# Fitting a minibinder to a Vibrio plasmid stabilization protein

A surface that mixes hydrocarbon with charge poses a chemical problem: a binder must cover the nonpolar side chains without leaving polar groups deprived of both water and a partner. The site on this plasmid stabilization system protein from Vibrio was such a surface, with leucines and isoleucines interspersed among glutamates.

Target sequence: MTGTILIQYTETFENSLNDSIEHLSQWEEEHRVIEGIESLLDSFEENVSQNPHMYSRCADLVSLGVKNIREYKKSGFRLLYEVHDNKTVYGLILLRQKQDISMALIDYCIIHK

Starting minibinder, with 82 residues and three helices: FNKGSPEQQRLAQHLRLERTREQLARAARIIAVLRAEAIGLYEQYKALVASPDDSDANRALARSVIGELNEVNLAIARTQVQ

Computed backbone of the complex, before any changes:
């Protein structure tokens, strides 16, 4: 068995991705924004399928005691993900690099914007 | 009206997985418990940030509370996959 990696995305990830498209489309054509995000996801999925631990733990979260969340940074984005049993990758939230992680999680998980 | 272009809709579909009714009901119960905990932690965090107490002890407590809140919110997000 080749050890196929399953990649799953949360509702929070989808909501945060859609918010980024909506926000960035004020400054760029929507199709360019979507193409950039598709490219980011293609690269992320290809790389974590080969090695789910390829990217480092999120230092901001480690400093707050949350040690199992990894981050992929590309093109001004932070993709936060988690690895389960070396077989499943959960894409948890997509943020722009300047966004505060704790405040974003509050917005999506408690307030639900 | 229509929130998504065909491209945005295709991207959204790529992200989604099919869930059974039983999986959704279980997830909803778990999320309700976690959300109640998260709301309590968030209220505690807001009180600590709003406090005029600028001591090292108060700052350490606020960091601990926001760390725990992050853990709970990430668990909510994780549960929304299954």
């Amino acid at each position: 068995m080749t050890g196929t990696i399953l990649i799953q995305y949360t509702e929070t990830f989808e909501n945060s991705l859609n918010d980024s498209i909506e926000h960035l489309s004020q400054w760029e054509e929507e199709h360019r924004v979507i193409e950039g995000i598709e490219s980011l996801l293609d690269s992320f999925e290809e790389n974590v399928s080969q090695n789910p631990h390829m990217y480092s733990r999120c230092a901001d979260l480690v400093s707050l005691g949350v040690k199992n969340i990894r981050e992929y940074k590309k093109s001004g984005f932070r993709l936060l993900y988690e690895v389960h049993d070396n077989k499943t990758v959960y894409g948890l939230i997509l943020l722009r690099q300047k966004q505060d992680i704790s405040m974003a999680l509050i917005d999506y998980c408690i307030i639900h914007k | 009206f229509n929130k998504g272009s065909p491209e945005q809709q295709r991207l959204a579909q790529h992200l989604r997985l099919e869930r059974t009714r039983e999986q959704l009901a279980r997830a909803a119960r778990i999320i309700a418990v976690l959300r109640a905990e998260a709301i309590g932690l968030y209220e505690q965090y807001k009180a600590l940030v709003a406090s005029p107490d600028d001591s090292d002890a108060n700052r350490a407590l606020a960091r601990s509370v926001i760390g725990e809140l992050n853990e709970v919110n990430l668990a909510i997000a994780r549960t929304q996959v299954q």

All structures and binding changes described here were computed from predicted interfaces, not measured. Each mutant was built on, and compared with, the best design so far, called the baseline.

## 1. p.Leu74Phe

The mutation p.Leu74Phe, in helix 3, was predicted to strengthen binding greatly. Leucine had touched target Ile69 and Leu105, whereas phenylalanine also reached Leu61, Val66 and Leu92. The larger ring probably filled this hydrophobic pocket more completely. This mutant became the baseline.

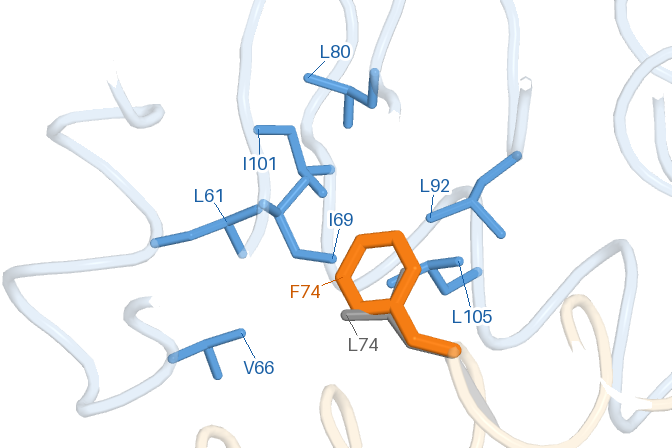
Binder p.Leu74Phe, with the old side chain gray, the new one orange, and target residues including Leu61, Ile69 and Leu105 blue. Only one of the repeated predictions is pictured each time, with dashes for its possible hydrogen bonds; the text goes by what most predictions agree on, which may be fewer bonds.

## 2. p.Glu7Phe and p.Arg78Val

With p.Glu7Phe in helix 1 and p.Arg78Val in helix 3, predicted affinity decreased sharply. The new ring lay against target Leu17, Ile37 and Leu41, but binder Ser5 and Gln8 lost hydrogen bonds, and valine gave up the salt bridge to target Glu82. Either mutation could have been responsible, and neither was kept.

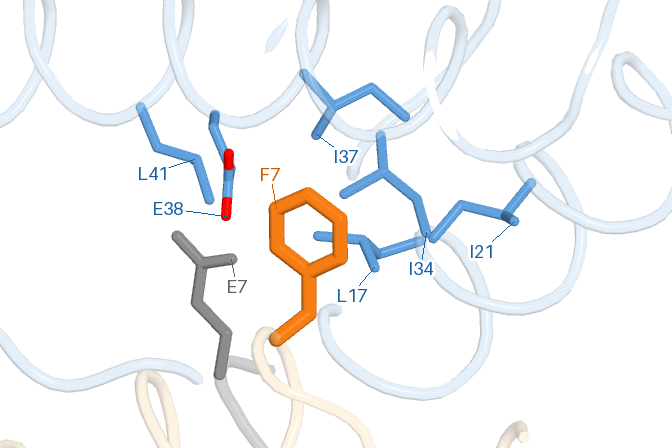
Binder p.Glu7Phe near target Leu17, Ile34 and Leu41, with the old binder laid onto the new pose.

## 3. p.Ile66Leu

In helix 3, p.Ile66Leu left predicted affinity about the same. Both isomers rested on target Leu64 and Ser102, suggesting that the position of the branch mattered little. The baseline retained isoleucine.

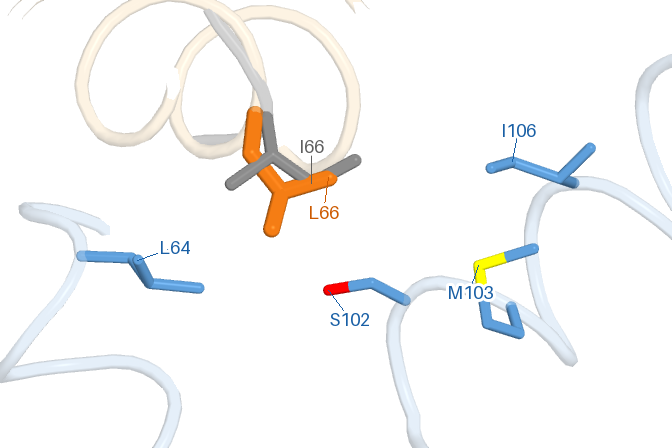
Binder p.Ile66Leu beside target Leu64 and Ser102.

## 4. p.Glu7Gln and p.Val81Gln

Combining p.Glu7Gln and p.Val81Gln made the design far less likely to bind, by the model. Binder Glu7 had touched target His31 and Ile34, while binder Val81, ending helix 3, had met target Gln8, Thr10 and Tyr90. The mutant could not be placed reliably, leaving no new contacts to explain the result, and was discarded.

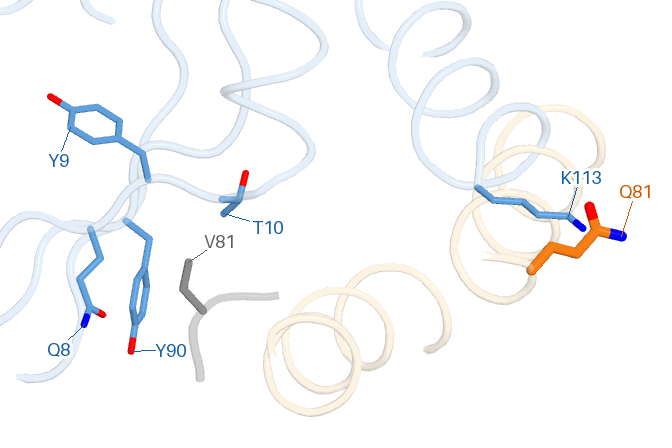
Binder p.Val81Gln, laid onto the earlier design's pose, near target Gln8, Thr10 and Tyr90.

## 5. p.Phe74Val and p.Gln82Arg

The pair p.Phe74Val and p.Gln82Arg was strongly disfavored by the calculation and was dropped. Within the target pocket, valine reached only Ile69. The binder's terminal residue exchanged a hydrogen bond to target Tyr90 for a salt bridge to Glu14. An underfilled pocket was a plausible cause, although the mutations were not separated.

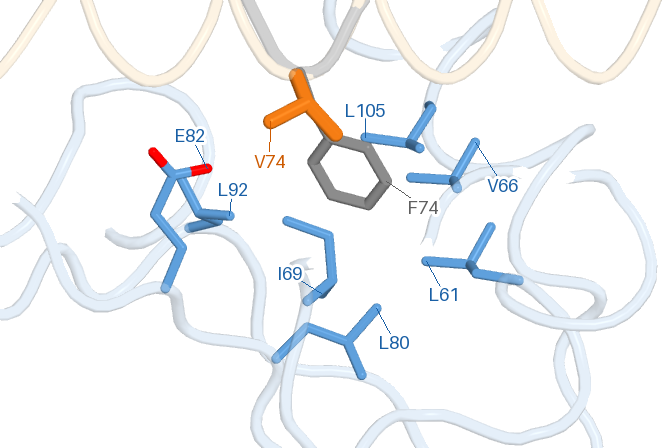
Binder p.Phe74Val among target Leu61, Ile69 and Leu105.

## 6. p.Leu11Phe

Predicted binding barely changed with p.Leu11Phe in helix 1. Leucine had touched target Leu17, but phenylalanine found no stable partner, and binder Gln8 and His14 lost hydrogen bonds. The contacts did not explain why these losses were tolerated. Leucine stayed.

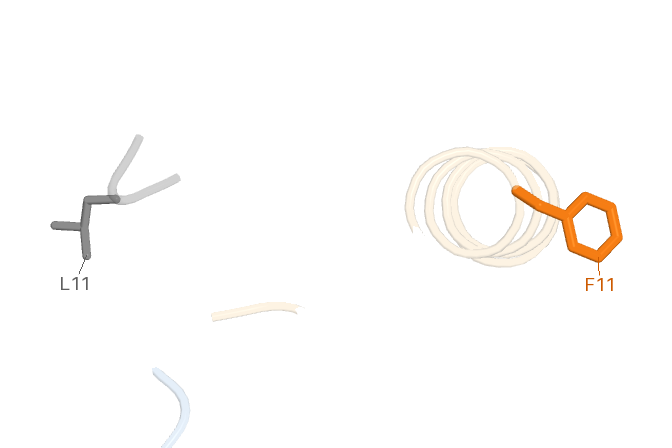
Binder p.Leu11Phe, with the old binder laid onto the new pose and no target residue close enough to draw.

## 7. p.Arg63Val and p.Asn70Gln

The helix 3 mutant carrying p.Arg63Val and p.Asn70Gln was much less likely to bind, by the model. In the baseline, binder Arg63 hydrogen-bonded to the backbone of target Ser63, and binder Asn70 to target Ser102. Disturbing these bonds may have mattered, but no dependable pose emerged to show it. The baseline stood.

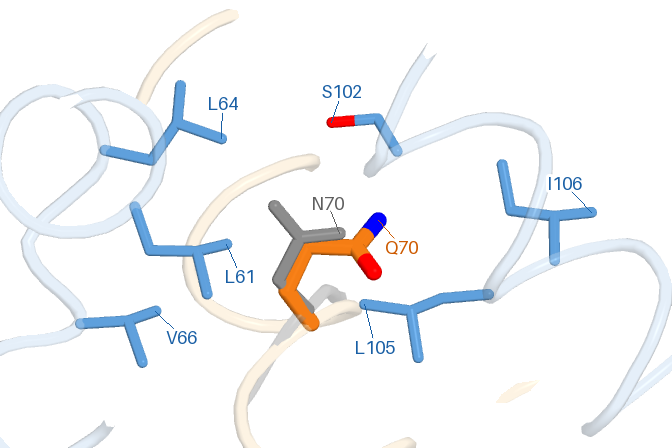
Binder p.Asn70Gln near target Ser102 and Leu105.

## 8. p.Val81Lys

On its own, p.Val81Lys was predicted to weaken binding severely and was rejected. The mutant's placement was uncertain, so its contacts were unknown. Compact valine had fitted against target Gln8, Thr10 and Tyr90, a spot that probably suited longer polar side chains poorly, consistent with the earlier glutamine mutant.

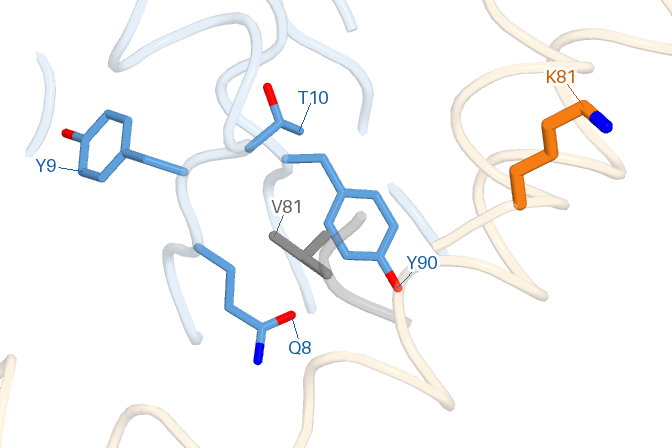
Binder p.Val81Lys, laid onto the earlier design's pose, beside target Gln8, Thr10 and Tyr90.

## 9. p.Ser5Asn and p.Asn70Leu

Predicted affinity fell steeply with p.Ser5Asn and p.Asn70Leu. The binder's opening loop lost its hydrogen bond to target Glu30. Leucine still touched target Leu105 but lacked the amide that had bonded to Ser102. Either polar loss might have contributed, and both mutations were set aside.

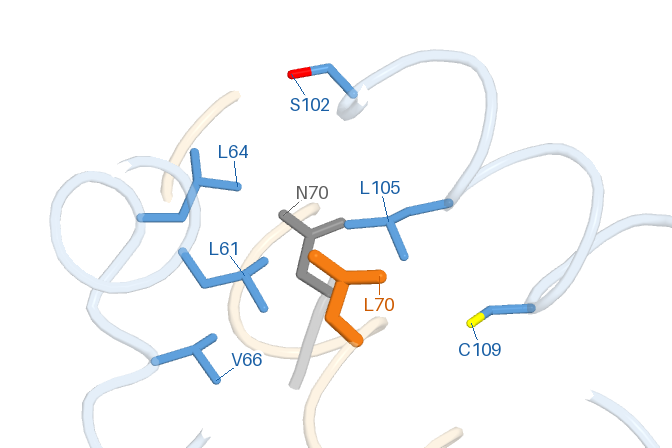
Binder p.Asn70Leu next to target Ser102 and Leu105.

## 10. p.Arg35Lys and p.Arg78Ile

The calculation was largely indifferent to p.Arg35Lys with p.Arg78Ile. In helix 2, lysine preserved the hydrogen bond to the backbone of target Ile110. Isoleucine lost the salt bridge to target Glu82 but lay against Tyr90 and Leu92, so nonpolar contact may have compensated. Neither mutation was adopted.

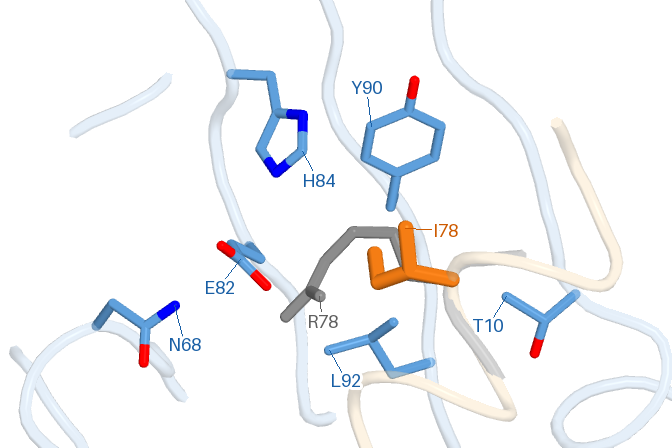
Binder p.Arg78Ile near target Glu82, Tyr90 and Leu92.

## 11. p.Ile39Val and p.Phe74Val

A mutant with p.Ile39Val and p.Phe74Val was predicted to bind far more weakly and was not retained. Binder position 39, in helix 2, only grazed target Ile110 with either residue, while binder Val74 again reached only target Ile69. Steep declines in both Val74 mutants implicated the vacated pocket, without isolating it.

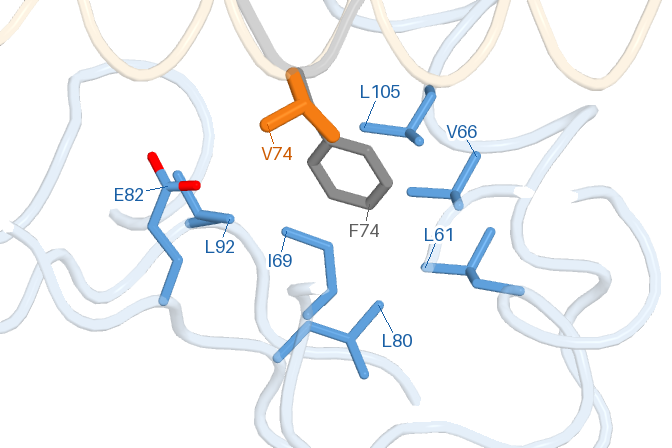
Binder p.Phe74Val with target Val66, Ile69 and Leu92.

## 12. p.Arg78Leu and p.Gln80Glu

Predicted affinity increased with p.Arg78Leu and p.Gln80Glu, both in helix 3. Leucine gave up the salt bridge to target Glu82 and spread across His84, Tyr90 and Leu92. Glutamate kept glutamine's hydrogen bonds to target Glu11 and Thr12 and added a salt bridge to Lys113, perhaps offsetting repulsion from Glu11. Both mutations entered the baseline, their separate contributions unknown.

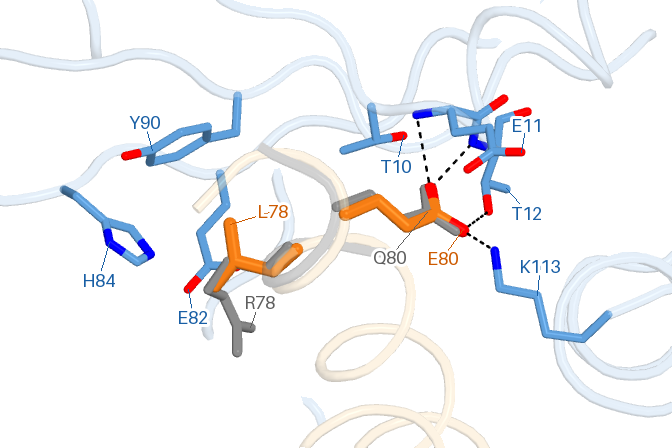
Binder p.Gln80Glu and p.Arg78Leu amid target Glu11, Thr12, His84, Tyr90 and Lys113.

## 13. p.Leu15Val and p.Ala77Ile

With p.Leu15Val and p.Ala77Ile, the design was predicted to bind more tightly. In helix 1, valine kept leucine's contacts with target Tyr9, Phe13 and Glu14 and added Leu17. In helix 3, isoleucine extended beyond target Thr10 and Thr12 to Leu92 and Cys109, plausibly filling space that alanine had left. The credit belonged to the pair, and both were carried forward.

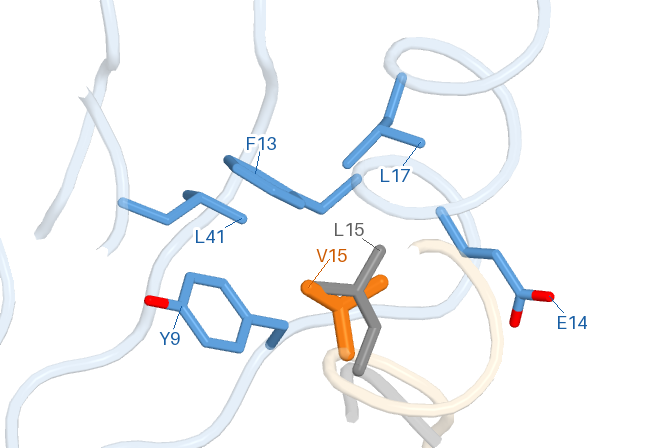
Binder p.Leu15Val beside target Tyr9, Phe13 and Leu17.

## 14. p.Ile66Leu and p.Phe74Arg

Together, p.Ile66Leu and p.Phe74Arg left predicted affinity essentially level. Binder position 66 kept its partners. Arginine lost much of the ring's hydrophobic contact but lay along target Asn68 and Ile69 and formed a salt bridge with Glu82. Its reach and charge may have supplied compensation that valine could not. The baseline was unchanged.

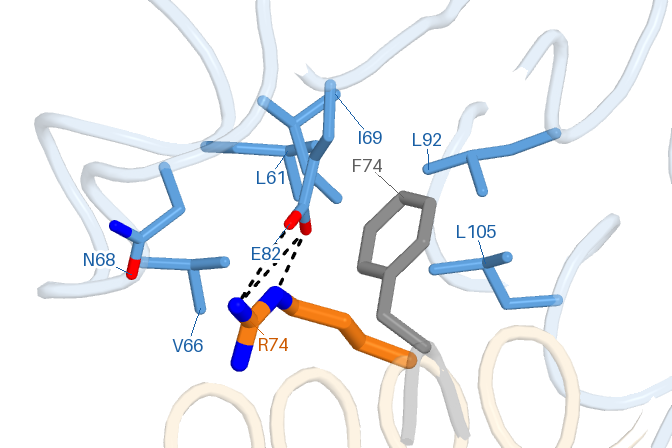
Binder p.Phe74Arg near target Asn68, Ile69 and Glu82.

## 15. p.Gln8Tyr

The helix 1 mutation p.Gln8Tyr was neither favored nor disfavored by the calculation. Like glutamine, tyrosine hydrogen-bonded to target Asn18 and touched Ile21, but it lost the bond to Glu22. New contacts from binder Phe1 possibly balanced this. Glutamine remained.

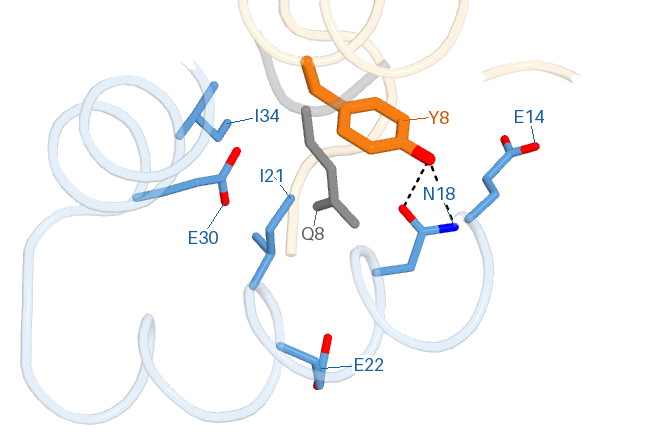
Binder p.Gln8Tyr beside target Asn18, Ile21 and Glu22.

## 16. p.Leu69Ala

Shortening a helix 3 side chain through p.Leu69Ala made little difference to predicted binding. Contact with target Ile106 disappeared, while binder Ile39 settled against target Ile110. The leucine apparently contributed little, though it stayed in the baseline.

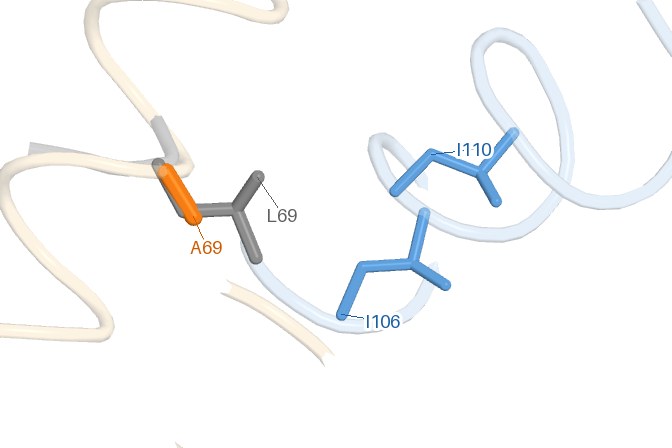
Binder p.Leu69Ala near target Ile106 and Ile110.

## 17. p.Gln8Lys and p.Arg63Tyr

The mutant with p.Gln8Lys and p.Arg63Tyr was about as likely to bind as the baseline, by the model. Lysine lost the hydrogen bonds to target Asn18 and Glu22 but leaned on Ile21 and Ile34. Tyrosine preserved the backbone bond to target Ser63 and also reached Leu64. These exchanges may have cancelled out, and neither mutation was kept.

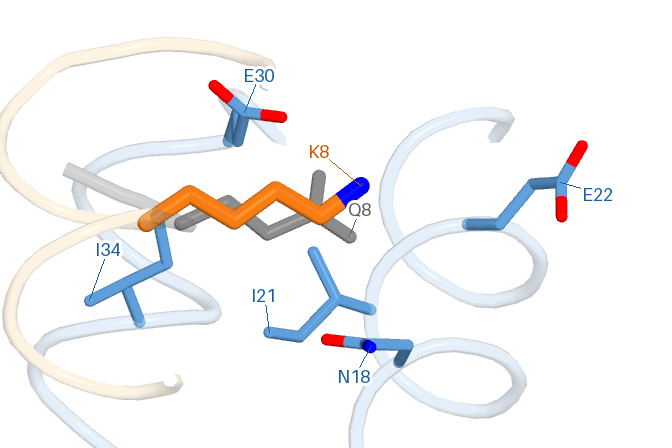
Binder p.Gln8Lys among target Asn18, Ile21 and Ile34.

## 18. p.Ala12Phe and p.Gln82Val

Predicted affinity held steady with p.Ala12Phe and p.Gln82Val. In helix 1, phenylalanine reached past target Glu14 to Leu17, Asn18 and Ile21, and the terminal valine rested on target Tyr90. Hydrogen bonds lost from binder Ser5, Glu7 and Gln8 perhaps offset the added packing. Neither mutation was carried forward.

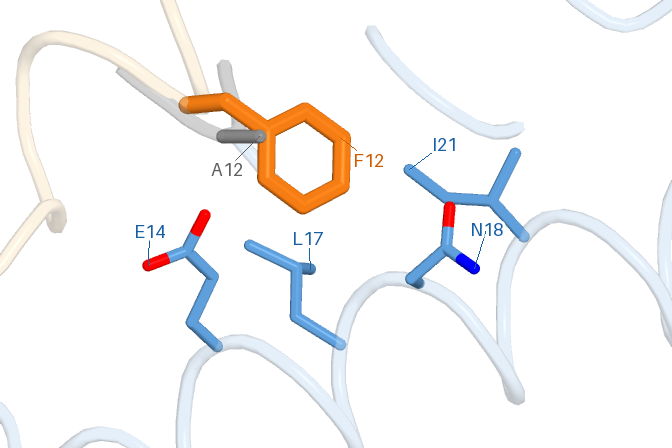
Binder p.Ala12Phe beside target Glu14, Leu17, Asn18 and Ile21.

## What the predictions favored

The best design overall was mutant 13, which carried p.Leu15Val, p.Leu74Phe, p.Ala77Ile, p.Arg78Leu and p.Gln80Glu. It had a confidently modelled interface and was predicted to bind far more tightly than the start.

Final sequence: FNKGSPEQQRLAQHVRLERTREQLARAARIIAVLRAEAIGLYEQYKALVASPDDSDANRALARSVIGELNEVNFAIILTEVQ

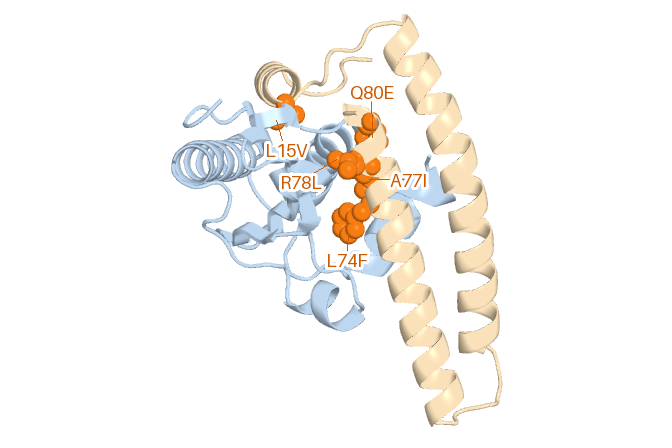
The whole final complex, with the target pale blue, the binder pale orange and side chains that differ from the start as orange spheres.

The predictions favored an interface anchored by binder helix 3. The clearest preference was for phenylalanine over leucine at position 74, facing the target pocket around Ile69 and Leu105, although an arginine reaching target Glu82 was tolerated. Binder Leu78 with Glu80, and Val15 with Ile77, were favored as pairs, combining aliphatic packing with an acid near target Lys113. Binder positions 8, 11, 66 and 69 accepted the substitutions tried with little predicted effect.

The calculation favored keeping compact valine at binder position 81 and avoiding lysine there. Less certainly, because the evidence came from paired mutations, it favored retaining binder Glu7, preserving the hydrogen bond from binder Asn70 to target Ser102, and avoiding a side chain as short as valine at binder position 74.